The target is a flavin reductase family protein from a Micrarchaeota archaeon.

Target sequence: MEKPYHLLYPMRVVLVSARYEGKESIMPAAWCFPLSSDPPMFGVAIAKKRFTYSLIHKSKAFAINLASPDMQEGVLLCGSKSGRDSDKFAATGWKREEGKKTVLVGEAPASIECEVEKEIEAGDHVVFVGKAINVVKRGDAKGIYQSGGTEFIGL

Starting minibinder sequence: MLTAEERVERYLRRPKGGDVLIDFFKEQGVDFSKLTEEDVREALNDQMGELNFEDSPEALKEVARRKRQ

All structures and binding effects described here are computed estimates that await experimental confirmation.

## Candidate 1: D46E

In simulations of the complex, the D46E variant is predicted to bind about as favorably as the baseline, meaning the best design so far (here, the starting one). The binder's loop residue D46 only grazes target M1 and K3, and glutamate grazes K3 alone. Lengthening such a loosely engaged acid probably changes little. D46 stays.

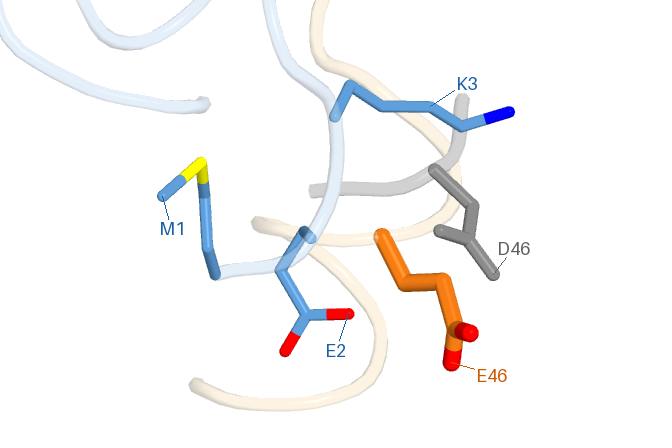
D46E beside target M1, E2 and K3, with the old side chain gray, the new one orange and target residues blue. Each close-up shows one of several predicted models, with close polar atoms joined by dashes; a bond that most other predictions lack is treated as absent in the text.

## Candidate 2: E54D

Set against the baseline, the E54D variant is predicted to be a weaker binder. In binder helix 4, either acid forms a salt bridge with target R50, but only glutamate rests against target S82 and hydrogen-bonds to its backbone. Aspartate's shorter reach may explain the cost in this pose, and E54 remains.

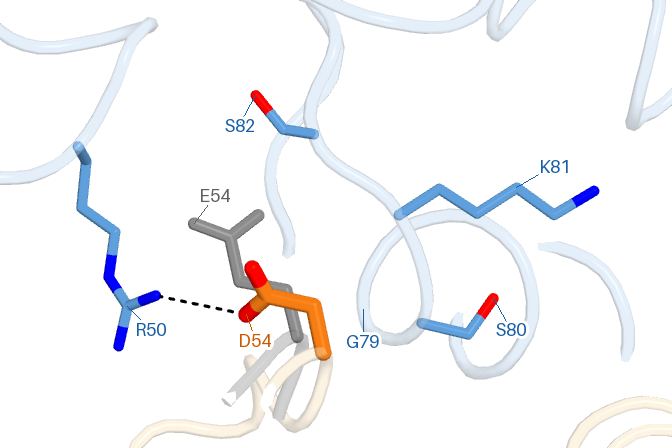
E54D with target R50, K81 and S82.

## Candidate 3: D46A, E50Q, N52T

It would seem that D46A, E50Q and N52T leave predicted affinity lower. Within the binder's loop, position 46 stays peripheral. Q50 still touches target W31 but gives up glutamate's salt bridge to target R50 and hydrogen bond to H125. T52 hydrogen-bonds to R50 but loses asparagine's packing and its bond to the target P28 backbone. Either set of losses could be responsible, and the baseline stands.

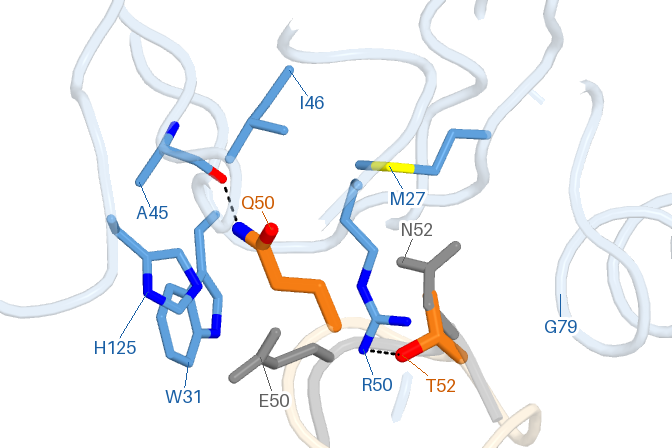
E50Q and N52T among target M27, W31, R50 and H125.

## Candidate 4: M48P

The mutation M48P tightens the binder's predicted hold on the target. Methionine at this loop position lies against target G149 and T150, whereas proline nestles against Y5, W31 and H125, with a backbone hydrogen bond to H125.

Its neighbors adjust too. Binder L44 meets target T150, the N45 backbone bonds to target H6, and G49 pairs backbones with target A30, although binder E50 leaves W31. Proline restricts backbone rotation and plausibly favors a loop shape that fits this surface. M48P enters the baseline.

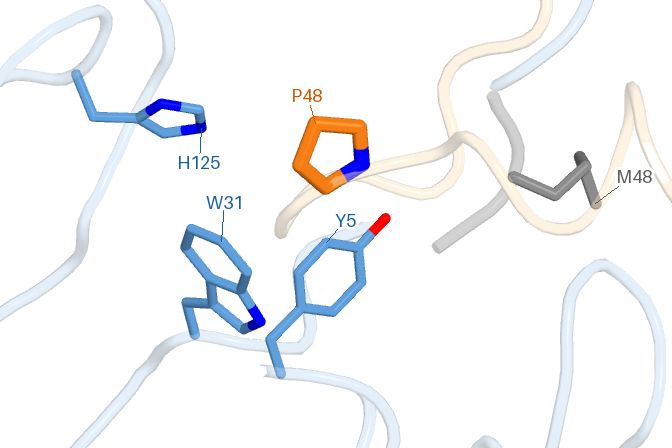
M48P with target Y5, W31 and H125, the old binder laid onto the new pose.

## Candidate 5: K16R, L51V, N52D

In simulations, the variant with K16R, L51V and N52D is computed to bind far less favorably than the baseline and is set aside. It has no reliable modelled placement, so only the old loop contacts offer clues. The binder's K16 backbone bonds to target Q72, N52 bonds to target R50, and L51 fits among target V13, P28, A29, Q146 and F152. Valine may underfill that largely nonpolar pocket, but its effect is not isolated.

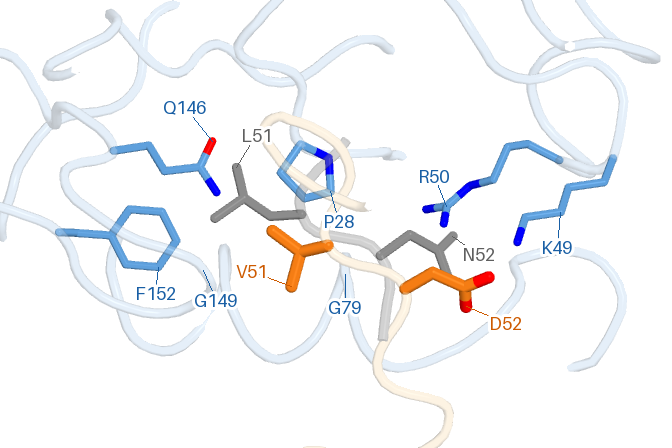
L51V and N52D near target P28, R50, Q146 and F152.

## Candidate 6: L44N, Q47N

Compared with the baseline, the variant with L44N and Q47N is expected to be a much weaker binder, and its pose is uncertain. Originally, L44 in binder helix 3 leans on target T150, and the loop backbone at Q47 bonds to target Y5. Asparagine is more polar than leucine and less suited to helices, which may contribute. Neither mutation is kept.

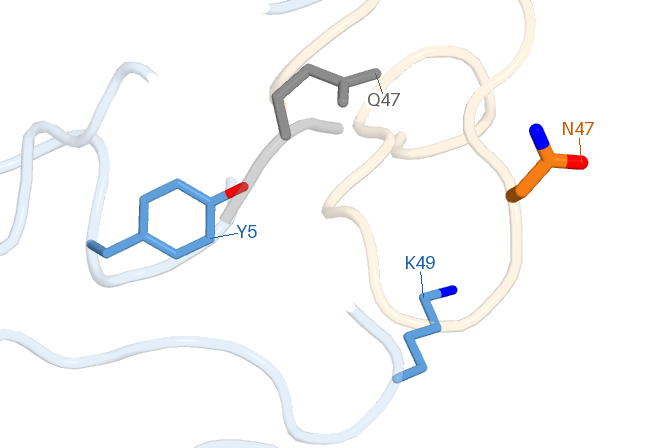
Q47N near target Y5 and K49, the variant laid onto the earlier design's pose.

## Candidate 7: D46H

D46H appears to leave computed affinity far lower. With P48 in place, binder D46 forms a salt bridge with target K3. Histidine instead skims target Q146 and G149, while binder P48 and E50 lose their packing against target H125 and I46, respectively. The negative charge, which D46E preserves, may help position the loop. Aspartate stays.

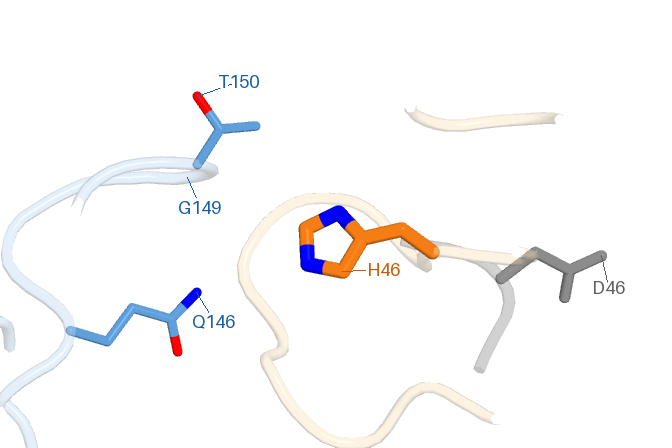
D46H near target Q146, G149 and T150, the old binder laid onto the new pose.

## Candidate 8: K16R, G49L

Combining K16R and G49L greatly loosens the predicted hold, and neither is adopted. In the baseline, the binder's K16 backbone bonds to target Q72 and G49 pairs backbones with target A30; the variant cannot be placed with confidence. Glycine may permit a close approach that leucine blocks, though K16R could share the blame.

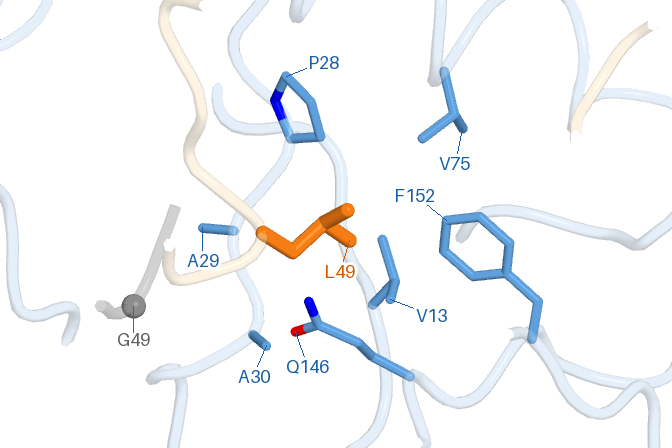
G49L near target P28, A29 and A30, the variant laid onto the earlier design's pose.

## Candidate 9: S56T, V63I

In simulations of the complex, the variant with S56T and V63I is predicted to bind more favorably than the baseline. Both positions lie in binder helix 4, and neither touches the target consistently before or after, so contacts do not explain the gain. Both mutations are carried forward.

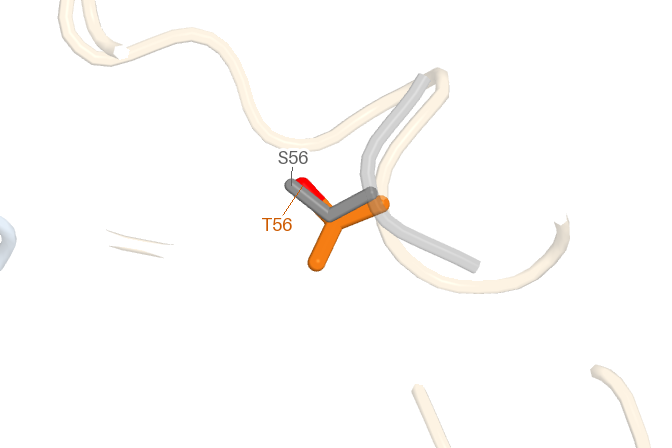
S56T, with no target residue close enough to be drawn.

## Candidate 10: E42A, L44F

Against the new baseline, the variant with E42A and L44F is a weaker predicted binder. In binder helix 3, position 42 makes no lasting contact either way, and phenylalanine rests on target T150 as leucine does. However, binder N45 loses its bond to the target G149 backbone, and P48 parts from target W31. The larger ring may nudge the adjoining loop, although E42A could also matter. Both are dropped.

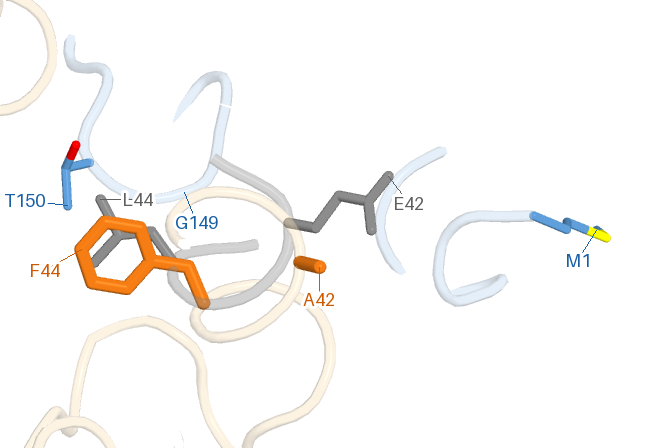
L44F and E42A with target M1, G149 and T150.

## Candidate 11: V20L, N45Q, L51F

It would seem that V20L, N45Q and L51F leave modelled affinity much lower. In binder helix 2, L20 retains target L77 but loses E73. Binder Q45 trades the bond to target G149 for a backbone bond to Y5. Binder F51 loses target V13 and gains G149, while neighboring E50 loses its bond to target H125. The pocket may suit leucine better than a rigid ring, but the three effects cannot be separated. The baseline is unchanged.

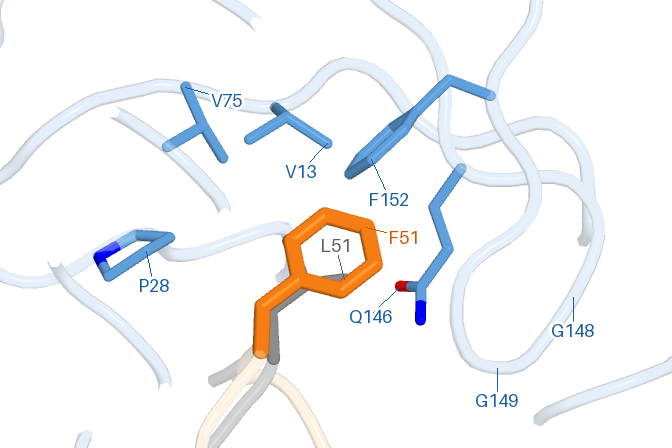
L51F among target V13, P28, Q146, G149 and F152.

## Candidate 12: F24L, D46F, D55Q

Together, F24L, D46F and D55Q make the computed hold far looser and are discarded. Position 24 in binder helix 2 still meets target S80, and position 46 only brushes the target before and after. Binder Q55 forfeits the salt bridge with target K49, and the backbone bonds from N45 to target H6 and from G49 to target A30 disappear. Removing two acids near target lysines is a plausible cause.

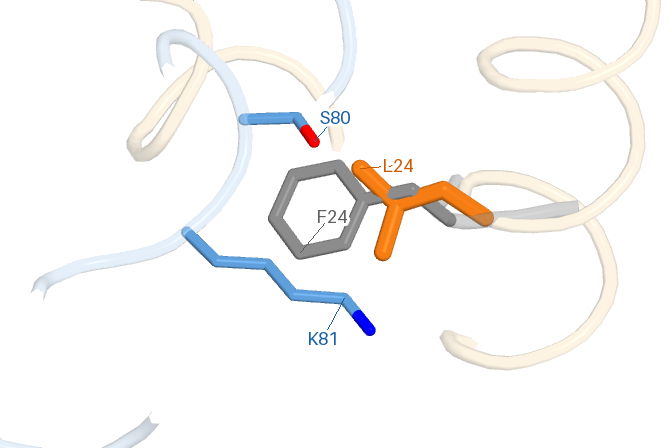
F24L beside target S80 and K81.

## Candidate 13: P15F, N45D, P48D

In simulations, the variant with P15F, N45D and P48D is predicted to bind far less favorably than the baseline. Binder F15 keeps target T150 and adds E151. Binder D45 preserves asparagine's hydrogen bonds but sits near target E2. Binder D48 gains a salt bridge to target K3, yet approaches D124 and loses proline's packing against Y5, W31 and H125. Repulsion between acids and lost packing probably outweigh the new contacts. None is retained.

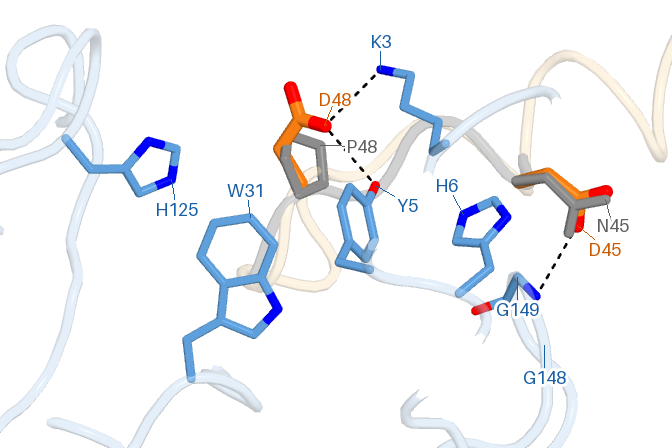
P48D and N45D with target K3, Y5, H6, W31 and H125.

## Candidate 14: P15I

Set against the baseline, the P15I variant is predicted to be a roughly equivalent binder. Either nonpolar residue in this binder loop lies against target T150. Binder K16 and V20 gain contacts, while R14 and E54 lose their salt bridges to target E151 and R50, respectively. These shifts may offset one another, and P15 stays.

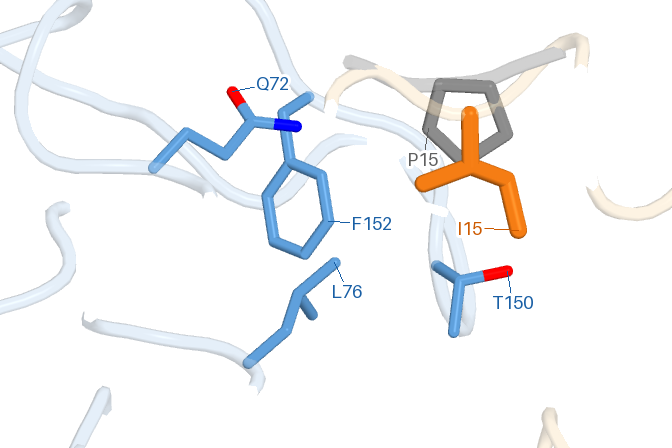
P15I near target Q72, L76, T150 and F152.

## Candidate 15: P48F, D55N

P48F and D55N appear to leave predicted affinity far lower. Binder F48 contacts target G149, much as methionine does, and abandons proline's site at Y5, W31 and H125. The binder's backbone bonds to target H6 and A30 vanish, and neutral N55 scarcely reaches target K49, aspartate's salt-bridge partner. Loop shape and charge may both contribute, and the baseline holds.

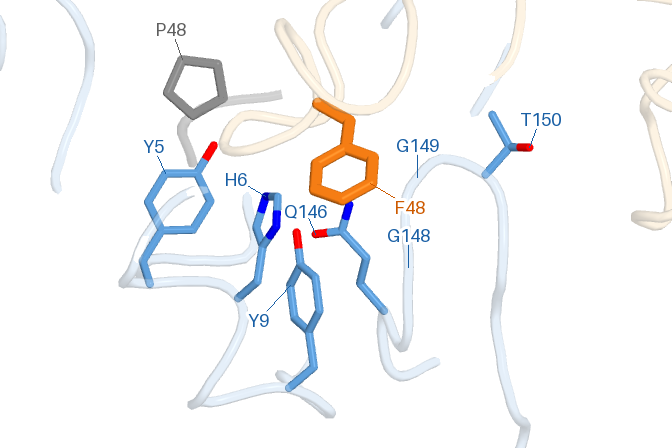
P48F near target Y5, H6 and G149, the old binder laid onto the new pose.

## Candidate 16: K34L, Q47S, P57A

With K34L, Q47S and P57A, the binder's modelled hold becomes tighter. Its positions 34, in a loop, and 57, in helix 4, make no persistent target contact in either form, and S47 keeps glutamine's backbone bond to target Y5. Elsewhere, binder V20 and L21 gain packing against target L76, as does N45 against target H6. Binder L51 loses target Q146, and E54 loses target R50 and S82. The benefit seems indirect and cannot be assigned to one mutation. All three join the baseline.

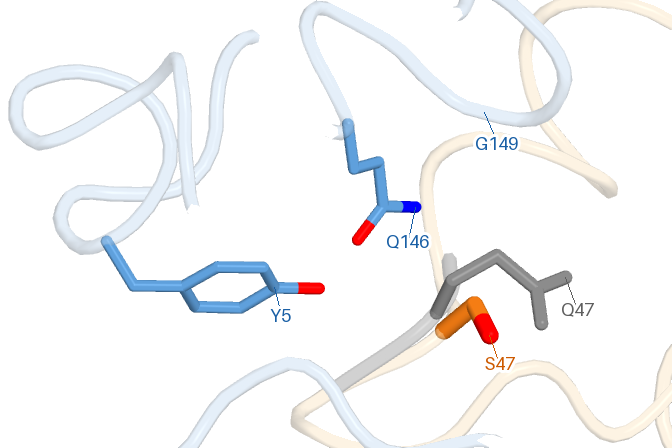
Q47S with target Y5, Q146 and G149.

## Candidate 17: G17K, E50L

From simulations, the variant with G17K and E50L is expected to bind much less favorably than the baseline. In a binder loop, K17 settles against target E73, which glycine only grazes. Binder L50 contacts target A29 and A30 but sacrifices glutamate's salt bridge to target R50 and hydrogen bonds to H125 and the A47 backbone. Losing that polar network is a likely cause, though G17K is not tested alone. Neither is kept.

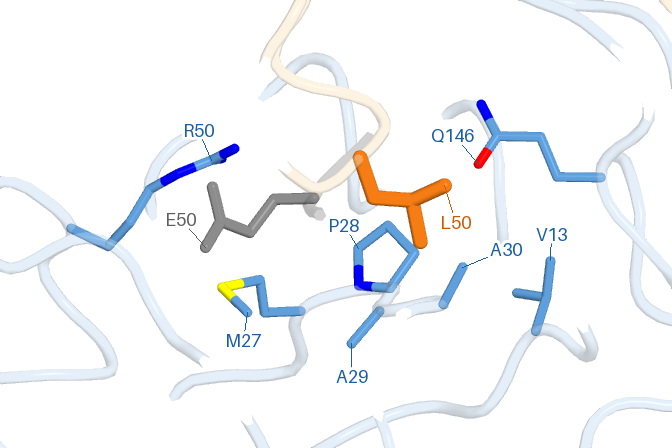
E50L among target M27, A29, A30 and R50.

## What the target wants from a binder

The best design is candidate 16, which carries K34L, Q47S, M48P, S56T, P57A and V63I and is predicted, in a confidently modelled complex, to bind far better than the start.

Final sequence: MLTAEERVERYLRRPKGGDVLIDFFKEQGVDFSLLTEEDVREALNDSPGELNFEDTAEALKEIARRKRQ

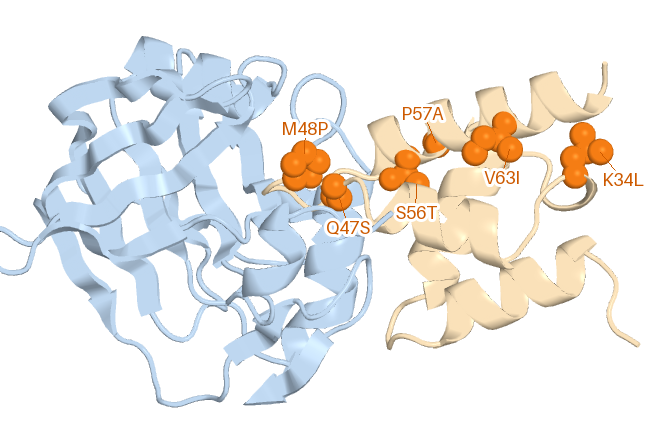
The final complex, with the target pale blue, the binder pale orange and side chains that differ from the start as orange spheres.

The predictions favor an interface centered on binder residues 44 to 53. Single mutations give the clearest support to proline at 48, against target Y5, W31 and H125, and an acid at 46, near target K3. Combined mutations suggest keeping leucine at 44, asparagine at 45 and 52, glycine at 49 for close backbone pairing, glutamate at 50 for target R50 and H125, leucine at 51 for the nonpolar pocket, and aspartate at 55 for target K49. Alongside, the binder's nonpolar V20, L21, F24 and F53 cover the target surface around L76 and S80.

The predictions discourage neutralizing those three acids, adding acids near target E2 and D124, enlarging G49 and resizing L51. They tolerate isoleucine at binder position 15, and suggest that positions away from the interface are also worth varying.